Editing a nanobody against a Shewanella GrpB family protein

The target is a GrpB family protein from Shewanella sp. SR44-3: MIVEVVPYRLEWRKDFEIEKEVLIKYLGGHISEIHHIGSTSVIGLAAKPIIDIILEVPSLIKLDSELNVFQVLGYEAMGEFGIRGRRYYRKGGGNRTHQIHAFEVGDANIDRHIAFRDYLAAHPAVRLEYQDLKIQLAKECENDIDQYCTGKDSFVKHHEAKALQWVAKV

The starting nanobody (both chains are numbered sequentially): EVQLVESGGGLVQPGGSLRLSCTASGMIVRIDYLGWYRQAPGNQRELAATISKRGSTYYADSVKGRFTISRDKNTVYLQMNSLKPEDTAVYYCHLVRPRSLGDSREYWGQGTQVTVSS

Structure prediction before any mutation:
């Protein structure tokens, strides 16, 4: 898998909106909400050019009946992929373009990812620190995605906790 | 380095059974998620079954009720019953050490051929 962190691209918001329209068209009966998450959803934040999408769904079991639809849309279904209560789908093979994370409505993972996105959007100093960390790790990891993720893990966990506390104060 | 060793493939008649196994070896790593994927000629690779560290399972509709995934430490098994010609594929063992979202280290086996023919 290629690990490349690039400067923020305005096209990422458009790429998300295009994919959202496709998902509604072919899977809309299963979808309560669609969210752009991850670093590509934060304006000004350098990121791997991979669009992360949360699908909120009423029933994962019903969504499982649509495997052929995901396949036609270019997604490979990966099951839970280590996160309980998730369906993970990915598009683009070794040149990953989109990742879908489906959760049932009310799953805490939904709130956590949204809070982190919003926290980075509201806190420029934290966003810059995260950006610098990711750029350094991408140079150092030699396309080892596990080394890249390991290097950012404590930063992400710390600020996800802060983000949840911050959202609760509103 | 983690290495996956697959076995148990072969030729079987429709209605027959096979038991696939896959053992993870190499550096001692906590194995969080294991699965079997399959790929028929000319088709996209598809998920057949997965099992988590805590034993939670997932099955594709095409195999549900016929296949059973289980694990014992670093070995994953796929018991395949009531086999059909449509089950003919190369079966790949897949091991995941998940991180955030989908940015995880993955290991794939070399594949084992399963052929179901009359």
């Amino acid at each position: 898998m290629i690990v490349e962190v690039v400067p923020y691209r305005l096209e990422w918001r458009k790429d998300f909106e295009i994919e959202k329209e496709v998902l509604i068209k072919y899977l809309g009966g299963h979808i309560s909400e669609i969210h752009h998450i991850g670093s590509t959803s934060v304006i000004g934040l350098a990121a791997k050019p991979i669009i992360d999408i949360i699908l909120e769904v009423p029933s994962l079991i019903k969504l499982d009946s649509e495997l052929n639809v995901f396949q036609v849309l270019g997604y490979e279904a990966m099951g839970e992929f280590g996160i309980r209560g998730r369906r993970y789908y990915r598009k683009g093979g070794g040149n990953r373009t989109h990742q879908i994370h489906a959760f049932e409505v009310g799953d805490a993972n939904i709130d956590r990812h949204i809070a982190f996105r919003d926290y980075l959007a509201a806190h420029p100093a934290v966003r810059l620190e995260y950006q610098d960390l990711k750029i350094q790790l991408a140079k150092e990891c030699e396309n080892d995605i596990d080394q890249y993720c390991t290097g950012k893990d404590s930063f992400v966990k710390h600020h996800e906790a802060k983000a949840l506390q911050w959202v609760a104060k509103v | 380095e983690v290495q996956l060793v697959e076995s148990g493939g072969g030729l079987v008649q429709p209605g027959g059974s096979l038991r696939l196994s896959c053992t993870a070896s190499g550096m001692i790593v906590r194995i969080d998620y294991l699965g079997w994927y399959r790929q028929a000629p000319g088709n996209q690779r598809e998920l057949a079954a997965t099992i988590s560290k805590r034993g939670s399972t997932y099955y594709a509709d095409s195999v549900k009720g016929r296949f059973t995934i289980s694990r014992d430490k670093n070995t994953v098994y796929l018991q395949m019953n009531s086999l059909k010609p449509e089950d003919t594929a190369v079966y790949y063992c897949h091991l995941v050490r998940p991180r955030s979202l989908g940015d995880s280290r993955e290991y794939w086996g070399q594949g084992t051929q399963v052929t179901v023919s009359s």

All structures and binding changes here were predicted by computation, and none was measured.

Trial 1 made R99Y and S104Y in CDR3. Arg99 had a salt bridge to target Asp146 and a hydrogen bond to Thr150, while Ser104 rested against target Phe81. Carrying both edits, the binder was predicted to bind far better than the starting design, and it became the parent. Tyr99 hydrogen-bonded to target Asp146 and Thr150. Tyr104 lay against target Phe81 and Tyr88 and hydrogen-bonded to Tyr88, Arg90 and Arg96. A ring tipped with a hydroxyl plausibly suited that aromatic and polar patch, though the edits share the credit.

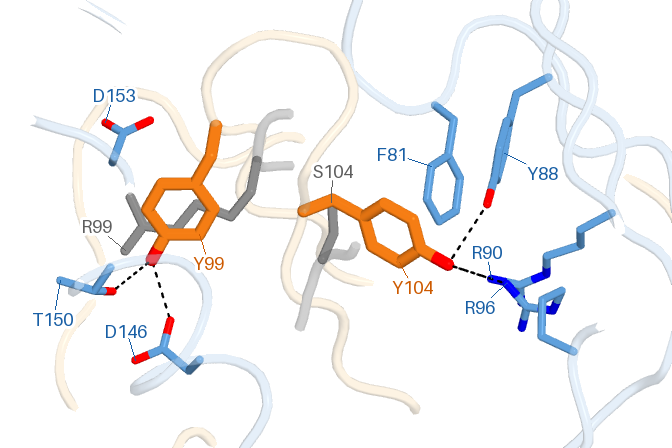
R99Y and S104Y near target Phe81, Tyr88, Arg90 and Asp146, with old side chains gray, new ones orange and target residues blue. Only one of the repeated predictions is pictured each time, with dashes for its possible hydrogen bonds; a bond that most other predictions lack is treated as absent in the text.

Trial 2 paired S100D with E106F in CDR3. Ser100 hydrogen-bonded to target Asp153, and Glu106 touched target Phe81 and formed a salt bridge with Arg90. Set against the parent, the variant's modelled binding was far inferior, with no reliable placement on the target. Putting an acid near Asp153 and removing Arg90's partner could each have hurt.

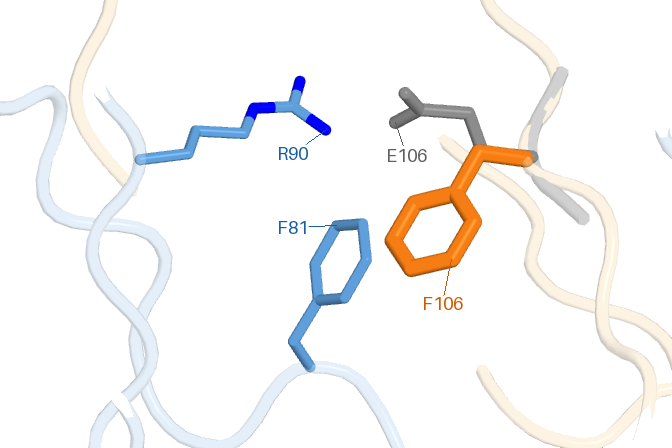
E106F laid onto the parent's pose, beside target Phe81 and Arg90.

Trial 3 tried D103Y and R105Y in CDR3. Asp103 was salt-bridged to target Lys152, and Arg105 to target Asp144 and Asp146. Checked in silico, the pair looked like a downgrade. Tyr103 found a hydrogen bond to target Tyr130, and Tyr105 leaned on target Ile145 and Asp146, but these apparently could not replace the charge pairs.

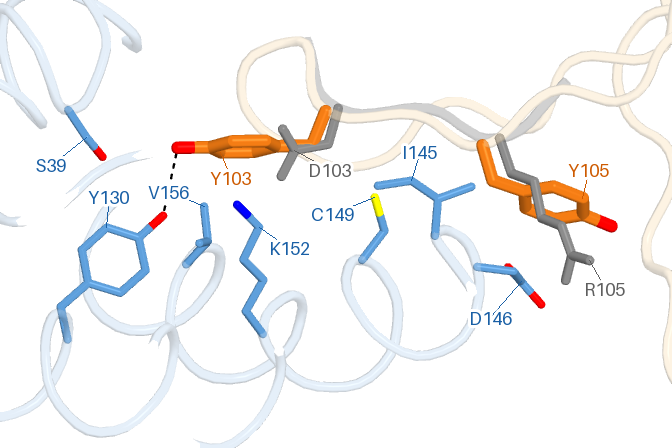
D103Y and R105Y near target Tyr130, Ile145, Asp146 and Lys152.

Trial 4 combined P98S and E106R in CDR3. Pro98 sat against target Gly82, and Glu106 paired with target Arg90. Adding these edits was expected to make binding much weaker. No dependable binding mode emerged. Arg106 would face a like charge, and losing the proline may also have loosened the loop.

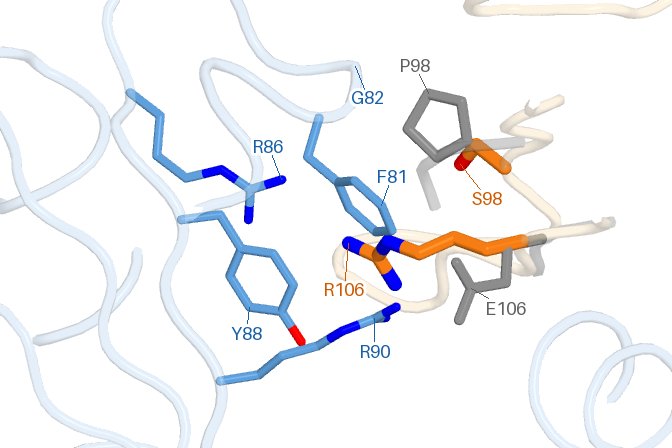
P98S and E106R laid onto the parent's pose, near target Phe81, Gly82 and Arg90.

Trial 5 made Y58W in CDR2 and Y104N. Tyr58 lay along target Gly79, Glu80 and Arg87, hydrogen-bonding to the arginine, while Tyr104 occupied the patch around target Tyr88. Predicted affinity fell far below the parent's. The binder shifted, Trp58 bonded to target Asp64 instead, and Asn104 kept only the contact with target Phe81. Asparagine was probably too short to do the tyrosine's job, although either edit could have caused the shift.

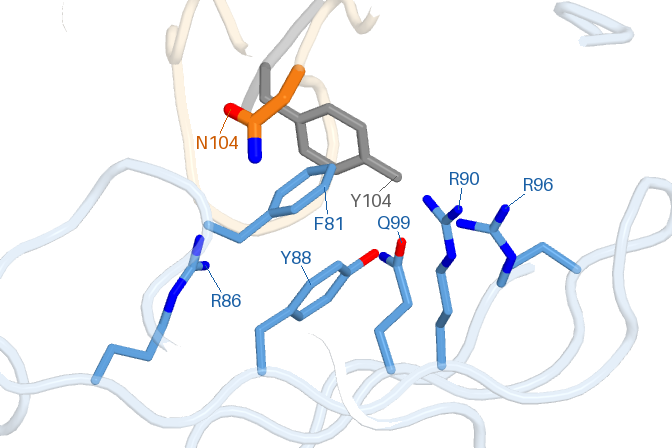
Y104N near target Phe81, Tyr88, Arg90 and Arg96.

Trial 6 was G102S alone, in CDR3. Gly102 only grazed target Ile83, Arg86, His101 and His113. Carrying the serine, the binder was predicted to bind better, and it became the parent. The new hydroxyl hydrogen-bonded to target Asp52, and the backbone to target Gln99. A small donor seemingly put unused space to work, outweighing the hydrogen bonds lost nearby to target Thr150 and Asp153.

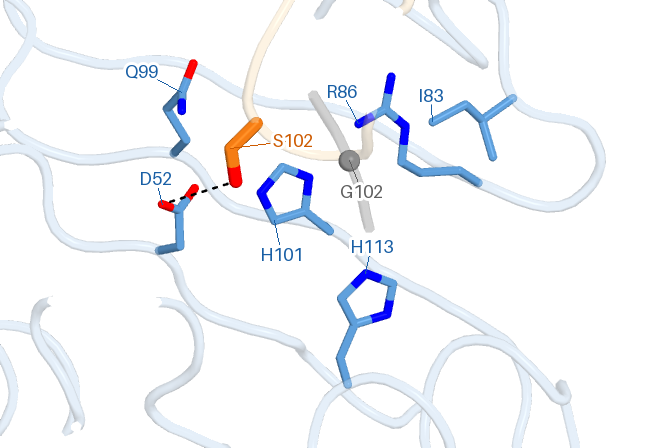
G102S near target Asp52, Arg86, Gln99 and His101.

Trial 7 joined S52T in CDR2 with D103N. The binder's Ser52 had no lasting contact, while Asp103 now bridged target Lys48 and Lys152. Against the parent, this variant's computed binding was far inferior. Thr52 merely brushed target Glu80, and Asn103 hydrogen-bonded to target Lys48 but made no salt bridges. Since asparagine keeps aspartate's shape, the missing charge was the likely problem, though S52T may have contributed.

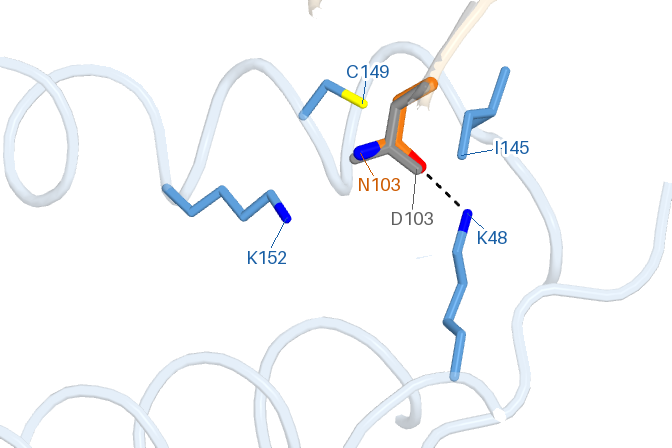
D103N near target Lys48, Ile145, Cys149 and Lys152.

Trial 8 was L101T in CDR3. Leu101 nestled among target Ile83, His101, Phe103 and His113, with its backbone bonded to target Arg86. In silico, this looked like a downgrade. Thr101 kept the backbone bond and added a hydrogen bond to target His113, but no longer reached target Phe103. Filling this pocket appeared to matter more than gaining a polar contact.

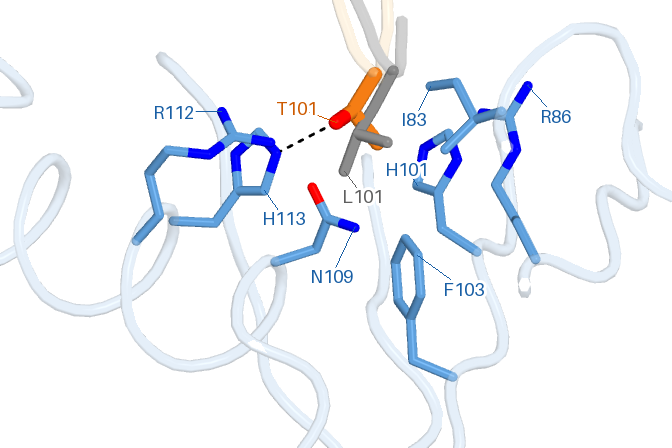
L101T among target Ile83, His101, Phe103 and His113.

Trial 9 made D103I and R105K. Asp103 paired with target Lys48 and Lys152, and Arg105 with target Asp144 and Asp146. Adding the edits was expected to weaken binding greatly. Ile103 touched target Ile145 and Cys149 but offered the lysines nothing. Lys105 kept the positive charge yet only skimmed the aspartates, perhaps because it lacked arginine's reach and broad tip.

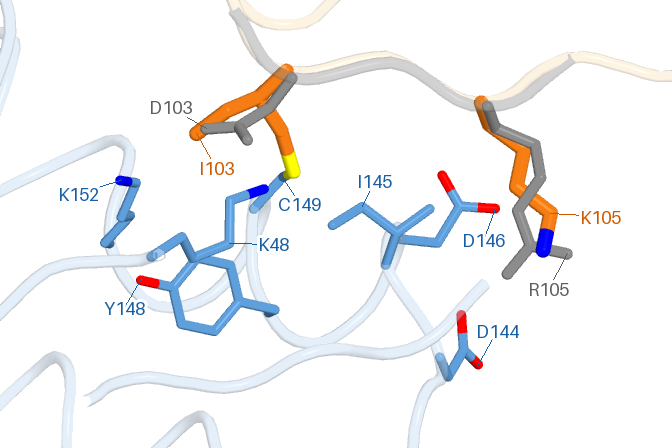
D103I and R105K near target Lys48, Asp144, Asp146 and Lys152.

Trial 10 combined Y33L in CDR1 with S100V. Tyr33 lay against target Glu80 and Gly82, and Ser100 by now just brushed target Ile83. Predicted affinity was greatly diminished versus the parent. Leu33 touched target Phe81 and Gly82, and Val100 met target Asp153, Val156 and Lys157. The binder's Leu101 moved toward target Phe116 and Val156, losing Ile83, Arg86 and His101, so valine may have drawn the loop out of its pocket.

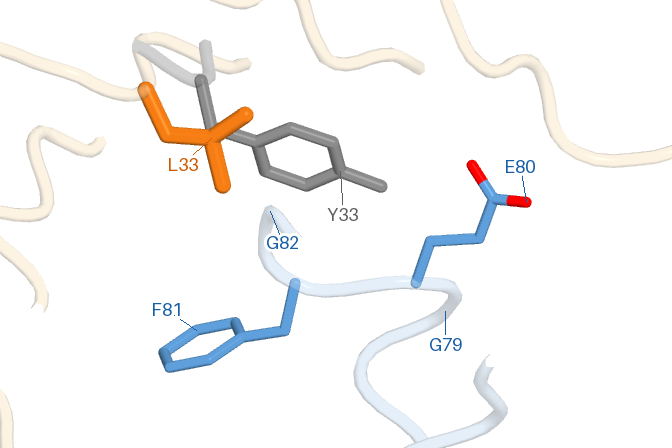
Y33L beside target Glu80, Phe81 and Gly82.

Trial 11 made R54Q in CDR2 and V96L in CDR3. Arg54 had no persistent contact, and Val96 touched target Phe81. With both edits, the binder was modelled as binding better, and it became the parent. Gln54 still made no steady contact and Leu96 still met Phe81, while framework Gln44 gained contacts including target Gln71 and Gly74. Ser102 lost its backbone bond to target Gln99. Leucine may have fitted Phe81 more snugly, but the contacts did not settle which edit helped.

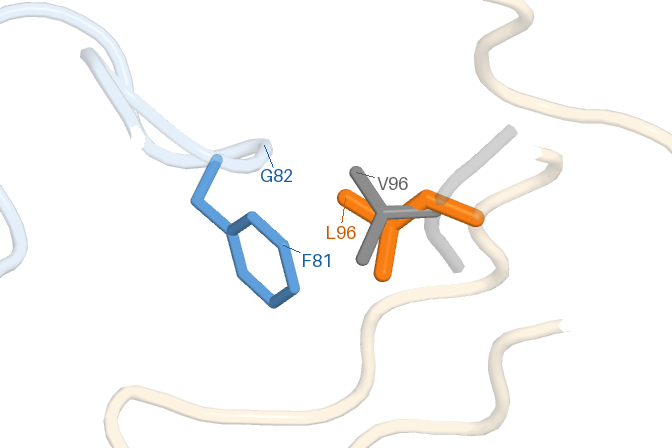
V96L beside target Phe81 and Gly82.

Trial 12 was S100I alone, replacing a serine that only grazed target Ile83. Compared with the parent, its predicted binding was inferior. Ile100 lay against target Val156 and Lys157, the binder's Leu101 again picked up target Phe116 and Val156, and Gln44 lost contacts. As with valine, a branched hydrophobic side chain seemed to pull the loop toward a less favorable position.

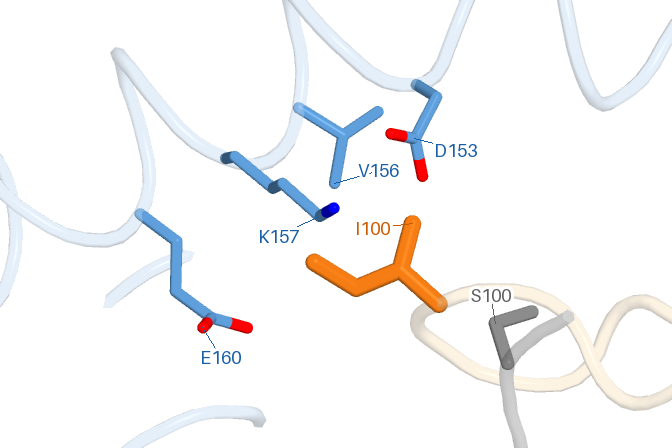
S100I near target Asp153, Val156 and Lys157.

Trial 13 paired Y33G with Y99F. Tyr33 touched target Gly82, while Tyr99 lay on target Asp146 and Cys149 and hydrogen-bonded to the aspartate. Checked in silico, the pair looked like a step down. Gly33 had no stable contact, and Phe99 kept the packing without the hydrogen bond. Either loss could have accounted for the result.

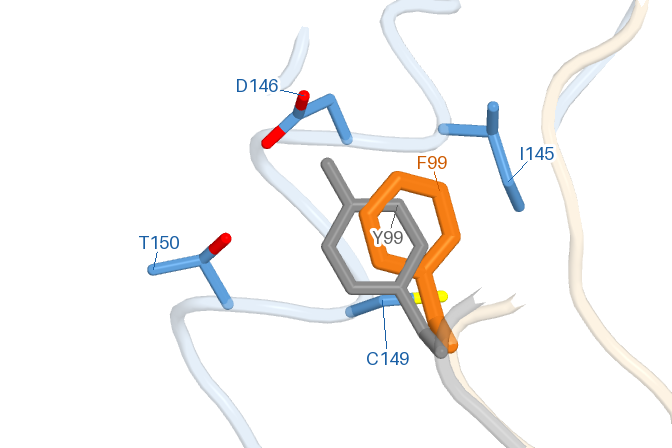
Y99F near target Asp146, Cys149 and Thr150.

Trial 14 made L96F and Y104S. Both old residues touched target Phe81, and Tyr104 also bonded to target Tyr88, Arg90 and Arg96. Adding these edits was expected to make binding far weaker. Phe96 stayed on Phe81, but Ser104 gave up the whole patch and only brushed target Ile145. As with asparagine, a short side chain probably could not span the site, though Phe96 may also have been too bulky.

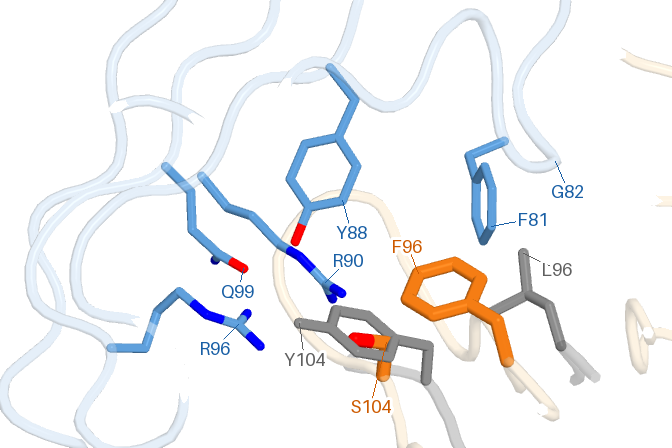
L96F and Y104S near target Phe81, Tyr88, Arg90 and Arg96.

Trial 15 combined L101V and E106D. Leu101 filled the pocket reaching to target Phe103, and Glu106 was salt-bridged to target Arg90. Computed affinity dropped far below the parent's. Val101, like threonine earlier, missed target Phe103, and Asp106 lost the salt bridge despite keeping its charge. Each side chain was apparently a carbon too short.

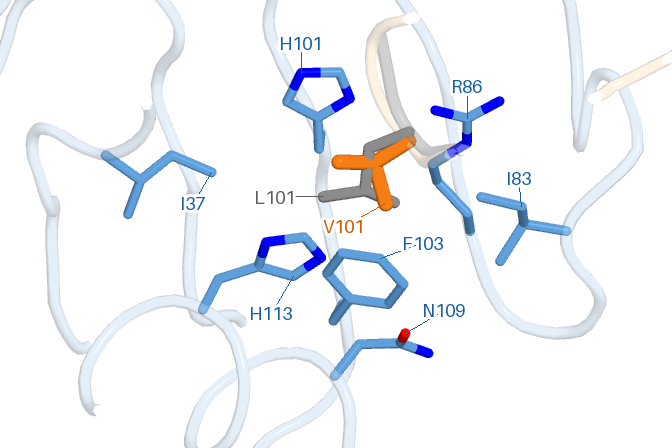
L101V among target Ile83, Arg86, His101, Phe103 and His113.

The best design came from trial 11. It carried R54Q, V96L, R99Y, G102S and S104Y, and was predicted to bind far better than the start, with a confidently modelled interface: EVQLVESGGGLVQPGGSLRLSCTASGMIVRIDYLGWYRQAPGNQRELAATISKQGSTYYADSVKGRFTISRDKNTVYLQMNSLKPEDTAVYYCHLLRPYSLSDYREYWGQGTQVTVSS

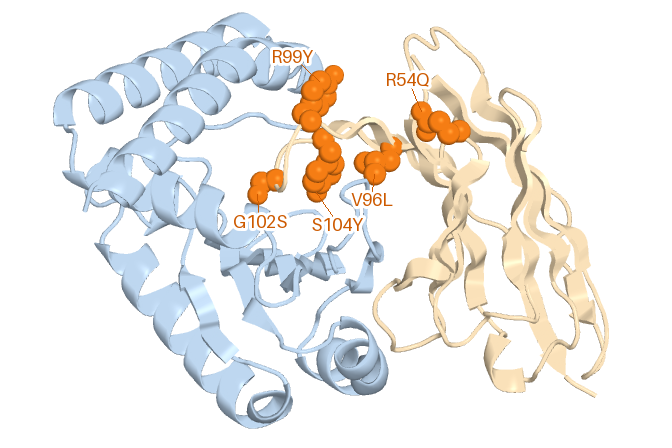
The final complex, with the target pale blue, the binder pale orange and side chains that differ from the start as orange spheres.

For this target, the predictions favor an interface carried mainly by CDR3. The binder's position 104 wants tyrosine for the target's Phe81, Tyr88, Arg90 and Arg96 patch, and position 99 suits tyrosine beside target Asp146. Position 101 wants leucine's reach to target Phe103, and 102 a small hydrogen-bond donor for target Asp52. The favored charges are aspartate at 103 for target Lys48 and Lys152, glutamate at 106 for target Arg90, and arginine at 105 near target Asp146. The binder's Tyr33, Tyr58, Leu96 and Pro98 cover the target's stretch from Gly79 to Gly82, with framework residues continuing the contact along target Glu76 to Met78.

The predictions argue against shortening binder residues 101, 104 or 106, removing the charges at 103 or 106, and putting a branched hydrophobic residue at 100. Only the preferences at 100, 101 and 102 rest on single edits, so the others are less certain.